The surface that this antibody Fv covers on the Streptomyces 8-oxo-dGTP diphosphatase includes an arginine-bearing loop, a strand with aromatic and polar side chains together with the turn that follows it, and the start of a nearby helix. Structures and binding outcomes alike are computed, with no experimental affinity data behind them.

Target sequence: MPKPGSKHVAPSTASVMRTGRNRLAAAVVLHEGRVLLVRRSYRERFLPGVWGVPSGKLEPGELPEDAVLRELKEETGLSGEIIGTGGERTFISQWNGVTVENRQRNFLIRPLSLAVALPEPDQEYRWVPVEELDGFGLDDHNLGTIRQSLPHRTAGPRA

Starting design: VH: EVKLEESGGGLVQPGRSMKLSCVASGFDLSYYYMNWVRQSPEKGLEWIAQIPGKSKDDETYYSDSVKGRFTISRDDSKSSVYLQMKNLRSEDMGIYYCTWPQGDGGNWGQGTSVTVSS VL: DVVMTQTPLSLPVSLGDQASISCRSSQSLVLMFGYNLLHWYLQKPGQSPKLLIHRASNRASGVPDRFSGSGSGTDFTLKISRVEAEDLGVYFCSQDLNVSITFGGGTKLELK

A model of the two together, with the target as the first chain:
Amino acid sequence: MPKPGSKHVAPSTASVMRTGRNRLAAAVVLHEGRVLLVRRSYRERFLPGVWGVPSGKLEPGELPEDAVLRELKEETGLSGEIIGTGGERTFISQWNGVTVENRQRNFLIRPLSLAVALPEPDQEYRWVPVEELDGFGLDDHNLGTIRQSLPHRTAGPRA
Amino acid sequence: EVKLEESGGGLVQPGRSMKLSCVASGFDLSYYYMNWVRQSPEKGLEWIAQIPGKSKDDETYYSDSVKGRFTISRDDSKSSVYLQMKNLRSEDMGIYYCTWPQGDGGNWGQGTSVTVSS
Amino acid sequence: DVVMTQTPLSLPVSLGDQASISCRSSQSLVLMFGYNLLHWYLQKPGQSPKLLIHRASNRASGVPDRFSGSGSGTDFTLKISRVEAEDLGVYFCSQDLNVSITFGGGTKLELK
């Protein structure tokens, strides 16, 4: 998702950091007590090989609900139905020497098919039981995204 | 098995040029970000240059110590990455590695030695 | 540039000892998703560097579990619980927060 940053000649004397902003949508796809996780291609410059939920940037004028279903289809080949919301999460990234604030809308999705098709040949996916997520080794952001979106009565507020 | 093999090093006089090669086998080089890193006793490991995979919307990058003198390039039909080094200086002396060091699949070649002698 | 400082520069040990190597960065390496973009390498005599630990605490494929990495932000540690002869060599930390990769100066693990 985020592109690699530029790094060679920084105007390091400026006290004001350049900042940018992205709006993202994330898909927590739940089927029979299992969440869909996808591993990033090792070909990615940014976080190669890291596991997470399908997600991507909103296009200009696009509603988050439409973005999440589009990104799910693009990244996994799956169609889905939104059955809940997981609110919003924010995180900081860097790109081309610019600090970027990312605001991510989260959605609970029921898949309409299970025929996963990943765009890169070295990618993997797993349907991971909810009770095994803590032991899977996800970063706090992905784990928090999932926890905020799950339908259980005891939604955990902190990641 | 994934392998990287550097070649093209040797003895060179200051101010002259040299071209290093890195040949990959066991994987499709064309999709990977590739780097040159050099090692000397005085400065240890130093990153030199990076070239993106062919399908990536990104640019080549260089360390300040070599910018304007070195050029990284690739020939995916030969599974190769190159480092063209011009106007060599004594501080460029060292062992040059090609590598993609990130993630669990990170690999380094065996290195090729560059000696700059007046 | 992000400066990486390793201590000690030389670490004499006996086989079977526990060893601990420190790496400190000039800025936080935890900027993205809570990951620490800090990696550890071992370079044995006459060889190229080999990845041991990536993202602070994840052992690379084939690396024995006597190696462990820890730390967050600017301070990181590599531990070897029981040093074996094949562990001797120079250890480097590195960061790749951006395109520029920078490395620590190295720690030589050697027999007393």
């Amino acid at each position: 998702m985020p592109k690699p940053g530029s790094k060679h000649v920084a105007p390091s004397t400026a006290s004001v950091m350049r900042t940018g902003r992205n709006r993202l949508a994330a898909a927590v796809v739940l089927h029979e007590g299992r969440v869909l996780l996808v591993r990033r291609s090792y070909r990615e410059r940014f976080l190669p090989g890291v596991w997470g939920v399908p997600s991507g940037k909103l296009e200009p004028g696009e509603l988050p609900e439409d973005a999440v279903l589009r990104e799910l289809k693009e990244e996994t080949g799956l169609s889905g139905e939104i059955i809940g919301t997981g609110g919003e999460r924010t995180f900081i990234s860097q790109w081309n020497g610019v600090t970027v604030e990312n605001r991510q809308r989260n959605f609970l999705i029921r898949p309409l098919s299970l025929a996963v098709a990943l765009p890169e040949p070295d990618q993997e996916y797993r349907w991971v039981p909810v009770e095994e997520l803590d032991g899977f080794g996800l970063d706090d952001h992905n784990l928090g995204t999932i926890r905020q979106s799950l339908p259980h009565r005891t939604a955990g507020p902190r990641a | 098995e994934v392998k990287l093999e550097e070649s093209g090093g040797g003895l060179v006089q200051p101010g002259r040029s040299m071209k290093l090669s890195c040949v990959a086998s066991g994987f499709d080089l064309s999709y990977y970000y590739m780097n040159w890193v050099r090692q000397s006793p005085e400065k240890g490991l130093e990153w030199i240059a990076q070239i993106p995979g062919k399908s990536k919307d990104d640019e080549t990058y260089y360390s300040d110590s070599v910018k304007g003198r070195f050029t990284i390039s690739r020939d995916d039909s030969k599974s190769s990455v190159y480092l063209q080094m011009k106007n060599l200086r004594s501080e460029d002396m060292g062992i040059y590695y090609c590598t993609w060091p990130q993630g669990d699949g990170g690999n380094w070649g065996q290195g090729t030695s560059v000696t700059v002698s007046s | 540039d992000v400066v990486m400082t390793q201590t000690p520069l030389s670490l004499p040990v006996s086989l079977g000892d526990q060893a601990s190597i420190s790496c400190r960065s000039s800025q936080s390496l935890v900027l993205m998703f809570g990951y620490n973009l800090l990696h550890w390498y071992l370079q044995k005599p006459g060889q190229s560097p080999k990845l041991l630990i990536h993202r602070a605490s994840n052992r690379a494929s084939g690396v024995p579990d006597r190696f462990s990495g820890s730390g967050s932000g600017t301070d990181f540690t590599l531990k070897i619980s029981r040093v074996e002869a094949e562990d001797l060599g120079v250890y480097f930390c590195s960061q790749d927060l951006n395109v520029s990769i920078t490395f620590g100066g190295g720690t030589k693990l050697e027999l007393k």

Residues are numbered sequentially along each chain, without an antibody numbering scheme. At the start, heavy-chain Tyr31 and Tyr32 lie against target Arg43, heavy-chain Tyr33 against Arg45, and heavy-chain Tyr61 against His8. Light-chain Leu31 and Met32 cover the target strand from Ile92 to Gln94, while light-chain Phe33 and Tyr35 share a patch formed by target Leu47, Val50, Phe91, Asp139 and His141.

In round 1, heavy-chain Asp57Leu, in CDR-H2, is predicted to strengthen binding greatly. Neither side chain keeps a lasting contact with the target, but the Fv settles into a different position. The backbones of light-chain Val30 and Leu31 now hydrogen-bond to target Gln94, and light-chain Leu97 rests against that residue. The benefit therefore seems indirect, although the contacts do not show how removing the charge brings it about. The change is carried forward.

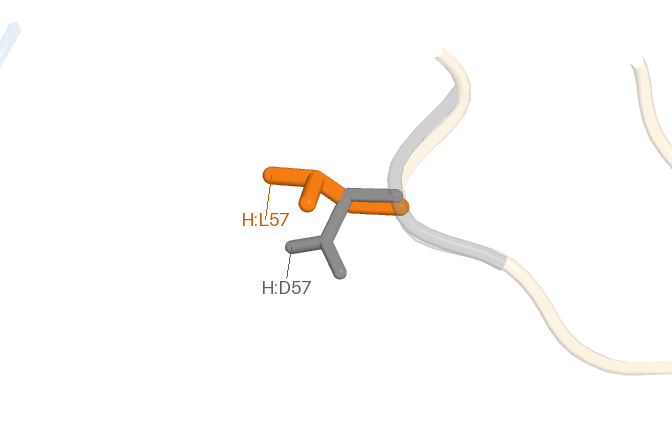
Heavy-chain Asp57Leu is shown with the old binder laid onto the new pose, the old side chain gray and the new one orange; target residues, blue in close-ups, are too distant to appear. Only one of the repeated predictions is pictured each time, with dashes for its possible hydrogen bonds; the text follows the consensus of the predictions, so the two can differ.

In round 2, light-chain Leu37Ile/Arg55Ile is predicted to bind far worse than the best design so far. Leu37, in CDR-L1, has no persistent target contact, whereas Arg55, in CDR-L2, hydrogen-bonds to the backbone of target Pro48. The variant cannot be placed reliably on the target. An isoleucine side chain cannot supply that bond, which may contribute, but the effects of the two changes are not separated. Both are dropped.

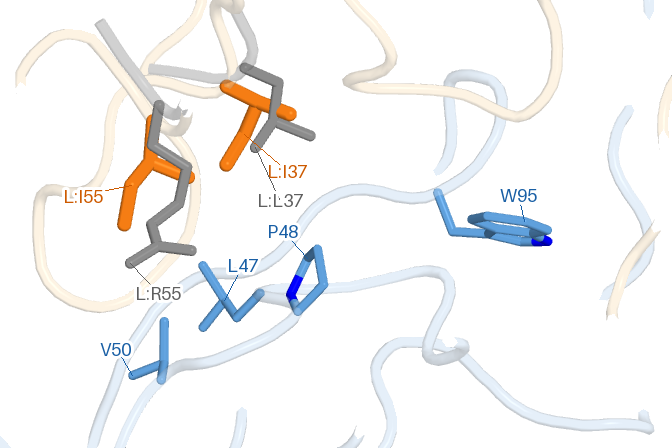
Light-chain Leu37Ile/Arg55Ile is shown with target Leu47, Pro48, Val50 and Trp95.

Round 3 combines heavy-chain Gly103Leu with light-chain Phe33Tyr, and the modelled interaction gets much weaker. Beforehand, Gly103 in CDR-H3 grazes target Pro48, and Phe33 in CDR-L1 sits against target Phe91 and His141. Afterwards, no dependable binding geometry emerges. Leucine adds bulk and restricts a flexible backbone, while tyrosine adds a polar hydroxyl, and this round alone cannot say which matters. Neither is kept.

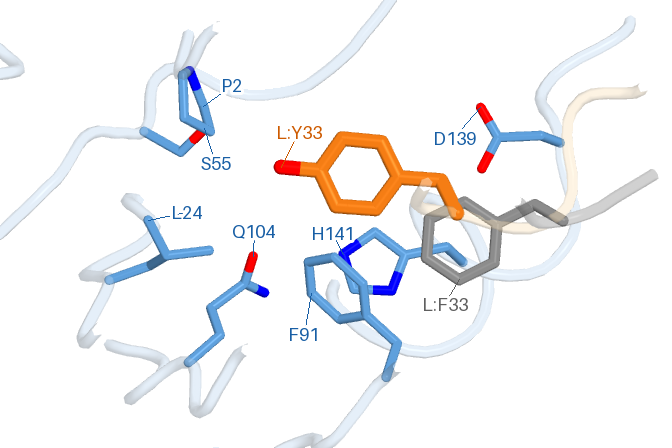
Light-chain Phe33Tyr is shown among target residues including Phe91, Asp139 and His141.

Heavy-chain Phe27Asp with light-chain Leu97Tyr, in round 4, is predicted to impair binding severely. In CDR-H1, Asp27 forms a salt bridge with target Arg43, where phenylalanine has no regular partner. In CDR-L3, Tyr97 hydrogen-bonds to target Gln94 but gives up leucine's packing there and its main-chain bond to target Asn96. The Fv moves, and light-chain Val30, Leu31 and Val99 lose their backbone bonds to the same stretch. These losses plausibly outweigh the new polar contacts, and the pair is discarded.

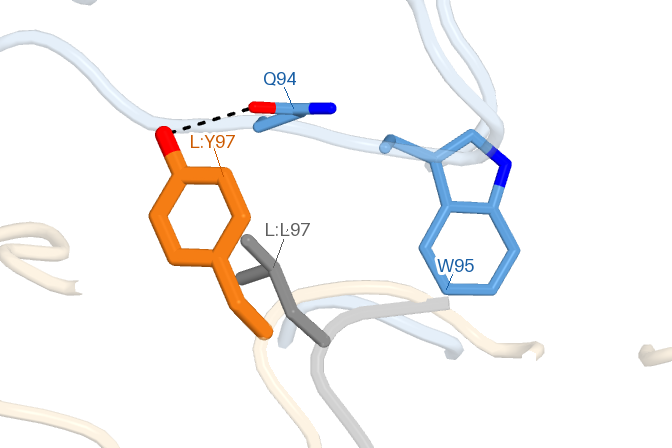
Light-chain Leu97Tyr is shown beside target Gln94 and Trp95.

In round 5, light-chain Leu97Val alone is predicted to be highly damaging. Leucine's contacts with target Gln94 and Asn96 give way to an uncertain placement of the whole Fv. Valine is shorter and branches next to the backbone, so reach and shape appear to matter here beyond hydrophobicity. Leucine stays.

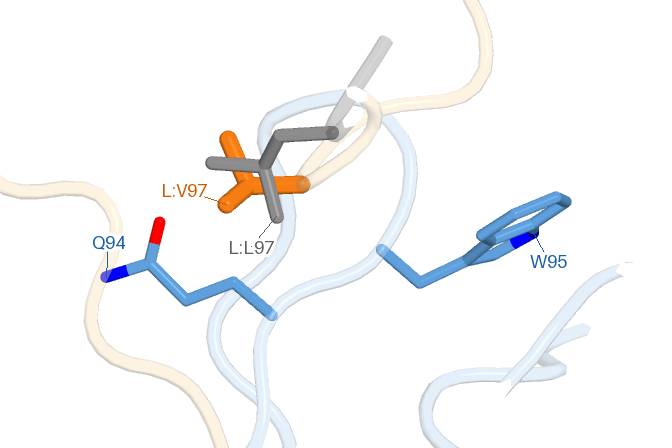
Light-chain Leu97Val is shown beside target Gln94 and Trp95.

Round 6 introduces light-chain Val30Thr in CDR-L1, which is predicted to weaken binding sharply. Val30 bonds to target Gln94 through its backbone, which threonine could in principle also do, yet the variant has no well-defined bound arrangement. The contacts do not explain this; possibly the hydroxyl disturbs the loop's shape. Valine is retained.

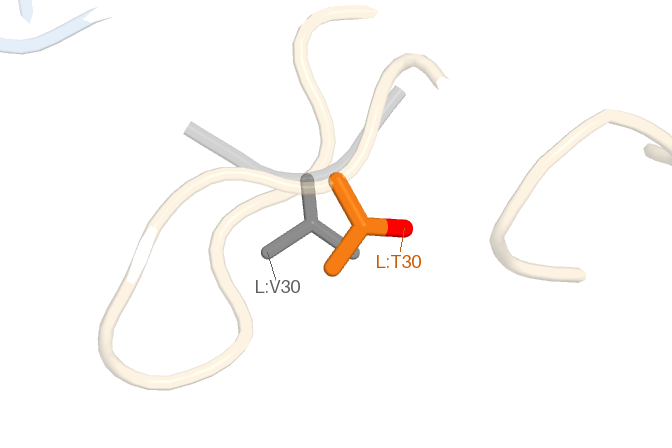
Light-chain Val30Thr is shown with no target residue near enough to be drawn.

In round 7, light-chain Phe33Tyr alone is predicted to be tolerated, leaving binding about the same. The ring still meets target Phe91 and His141 and now also reaches Asp139, with no evident benefit, so phenylalanine remains. This suggests that the loss in round 3 comes from heavy-chain Gly103Leu, by itself or in combination.

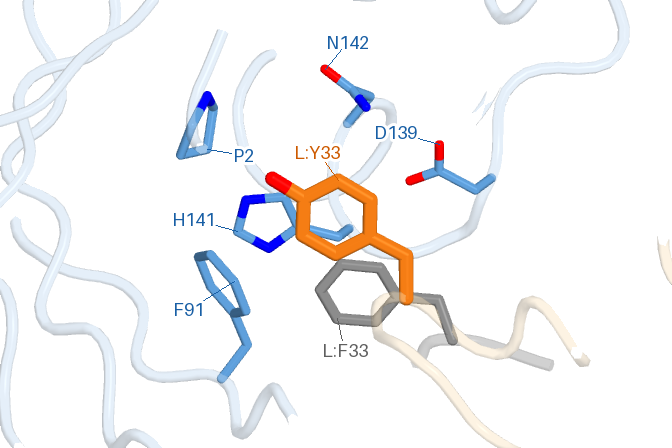
Light-chain Phe33Tyr is shown with target Pro2, Phe91, Asp139, His141 and Asn142.

With light-chain Phe33Thr/Tyr35Phe in round 8, the modelled interaction becomes far weaker. In the best design so far, Tyr35 of CDR-L1 lies against target Leu47, Val50 and Asp139 and hydrogen-bonds to the aspartate. The changes remove both its hydroxyl and the ring that faces target Phe91 and His141, and the complex is no longer modelled with confidence. Either loss could be responsible, and neither change is adopted.

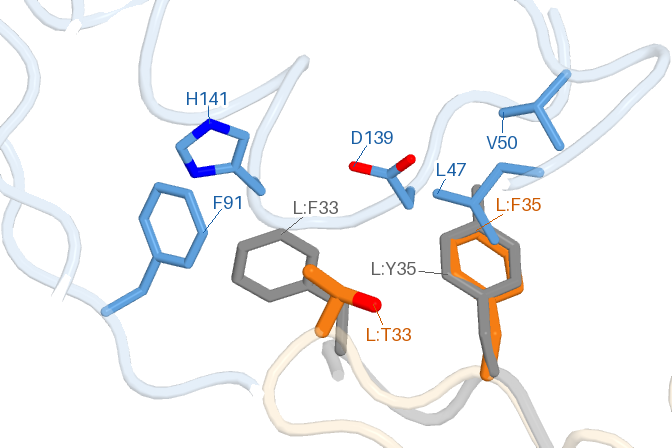
Light-chain Phe33Thr/Tyr35Phe is laid onto the earlier design's pose, with target Leu47, Val50, Phe91, Asp139 and His141.

Round 9 pairs heavy-chain Tyr33His with light-chain Phe33Pro, and the variant is predicted to bind much worse. The histidine, in CDR-H1, preserves packing against target Arg45 and adds a hydrogen bond to it. The proline still touches target Phe91 but loses His141, which light-chain Met32 picks up as the Fv shifts. Losing the light-chain aromatic ring is a plausible cost, consistent with round 8, though neither round isolates it. The pair is set aside.

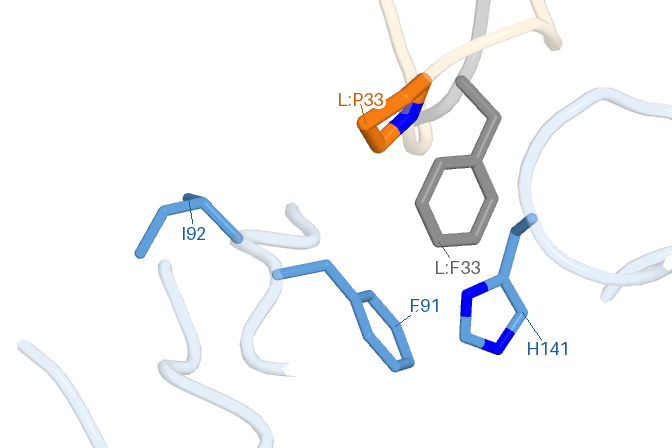
Light-chain Phe33Pro is shown with target Phe91, Ile92 and His141.

In round 10, light-chain Asn98Leu, in CDR-L3, is predicted to leave binding essentially unchanged. Asparagine rests against target Asn96, whereas leucine only brushes it, suggesting that this side-chain contact contributes little at this stage. Asparagine is kept.

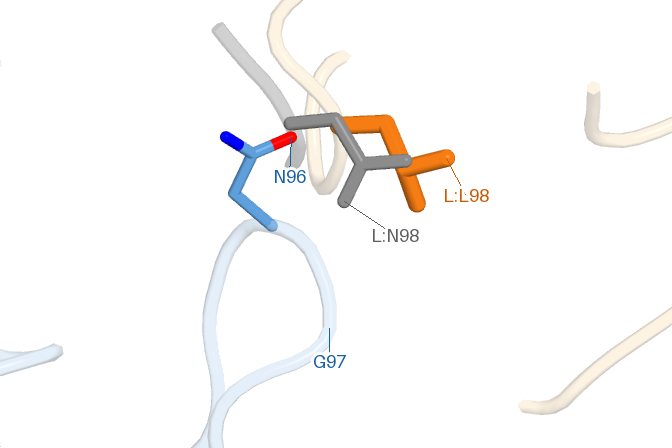
Light-chain Asn98Leu is shown near target Asn96 and Gly97.

Light-chain Leu31Ile/Tyr35Asn, in round 11, is predicted to weaken binding greatly. Leu31 ordinarily contacts target Leu47 and pairs its backbone with that of Gln94, while Tyr35 spans target Leu47, Val50 and Asp139. The variant finds no convincing position. Asparagine probably cannot cover the tyrosine's patch, and isoleucine's branching may disturb the backbone pairing, but their shares are unknown. Both are rejected.

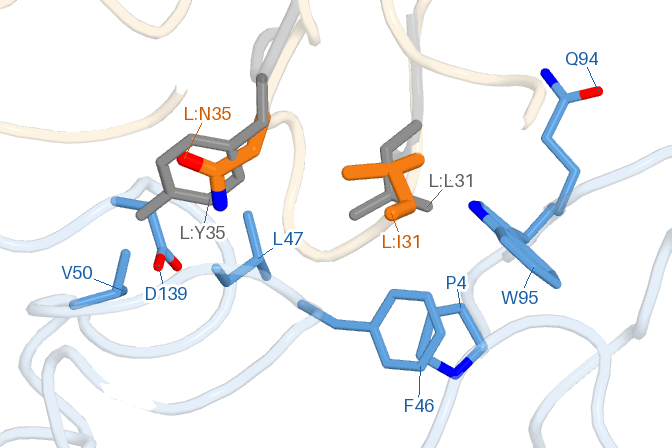
Light-chain Leu31Ile/Tyr35Asn is shown with target residues including Leu47, Val50, Gln94 and Asp139.

In round 12, heavy-chain Phe27Glu/Tyr31Arg is predicted to improve binding. Neither original CDR-H1 residue holds a stable target contact in the design inherited from round 1. Glu27 now forms a salt bridge with target Arg43, and Arg31 lies against target Glu120 and pairs with its charge. Heavy-chain Gln102 also gains a hydrogen bond to the backbone of target Arg45. Charge complementarity is a reasonable explanation, although neither change can be credited alone. Both enter the best design so far.

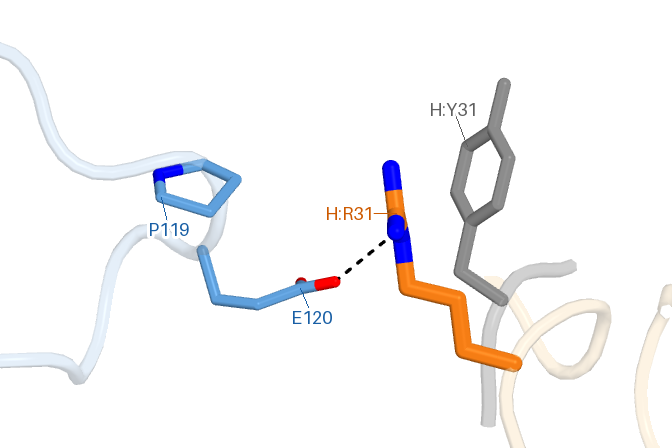
Heavy-chain Tyr31Arg is shown with target Pro119 and Glu120.

Round 13 combines heavy-chain Arg31Asp with light-chain Leu97Val and is predicted to be strongly damaging. Asp31 lies against target Arg43 instead of bridging to Glu120, and Val97 scarcely reaches target Gln94. As the Fv moves, heavy-chain Glu27 loses its salt bridge, and heavy-chain Gln102 and light-chain Val30 lose their hydrogen bonds. Round 5 makes valine a likely cause, while the aspartate's part cannot be read from this pair. Neither is carried forward.

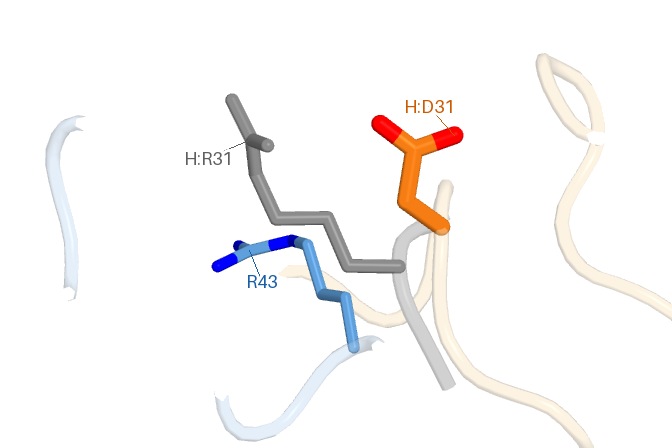
Heavy-chain Arg31Asp is shown near target Arg43, with the old binder laid onto the new pose.

Round 14 combines heavy-chain Arg31Asp with light-chain Leu37Gln and is predicted to be advantageous. Asp31 exchanges the salt bridge with target Glu120 for a nearby like charge, and Gln37 makes marginal contact with target Leu47, where leucine has no consistent contact. These contacts do not explain the gain, and neither change is isolated. The result does imply that the Glu120 bridge is dispensable in this setting, and it points further to Leu97Val as the liability in round 13. Both changes are kept.

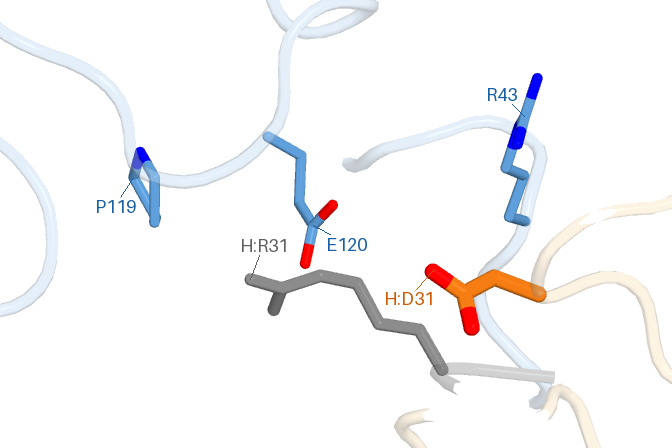
Heavy-chain Arg31Asp is shown with target Arg43, Pro119 and Glu120.

The round 14 design is the best overall and is predicted to bind far better than the start, with a confidently modelled interface. Relative to the start, it carries heavy-chain Phe27Glu/Tyr31Asp/Asp57Leu and light-chain Leu37Gln.

Final design: VH: EVKLEESGGGLVQPGRSMKLSCVASGEDLSDYYMNWVRQSPEKGLEWIAQIPGKSKLDETYYSDSVKGRFTISRDDSKSSVYLQMKNLRSEDMGIYYCTWPQGDGGNWGQGTSVTVSS VL: DVVMTQTPLSLPVSLGDQASISCRSSQSLVLMFGYNQLHWYLQKPGQSPKLLIHRASNRASGVPDRFSGSGSGTDFTLKISRVEAEDLGVYFCSQDLNVSITFGGGTKLELK

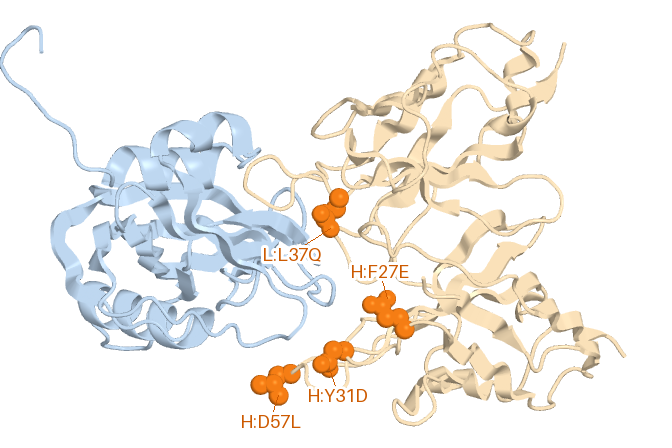
The final complex is shown with the target pale blue, the binder pale orange and the side chains that differ from the start as orange spheres.

The predictions favor a binder whose light chain holds target Gln94 to Asn96 through backbone hydrogen bonds, made in the final model by light-chain Ser28, Val30, Leu31, Leu97 and Val99. They prefer valine to threonine at light-chain position 30 and leucine to valine at 97, so even conservative changes there are risky. On the adjacent, largely hydrophobic surface, they favor keeping the nonpolar light-chain Leu31 and Met32, phenylalanine or tyrosine at light-chain 33 against target Phe91 and His141, and light-chain Tyr35 bonded to target Asp139. Light-chain position 98 accepts either asparagine or leucine.

Opposite the target's arginines, the predictions favor acidic and aromatic residues. In the final model, heavy-chain Asp28, rather than Glu27, pairs with target Arg43 and heavy-chain Asp58 with Arg45, while heavy-chain Tyr32 and Tyr33 lie against those arginines. Heavy-chain position 31 need not be positive, and leucine is preferred to aspartate at heavy-chain 57 despite having no lasting target contact. On the less certain evidence of paired changes, the predictions disfavor removing the rings at light-chain 33 and 35, replacing light-chain Arg55, and adding bulk at heavy-chain 103 or light-chain 97.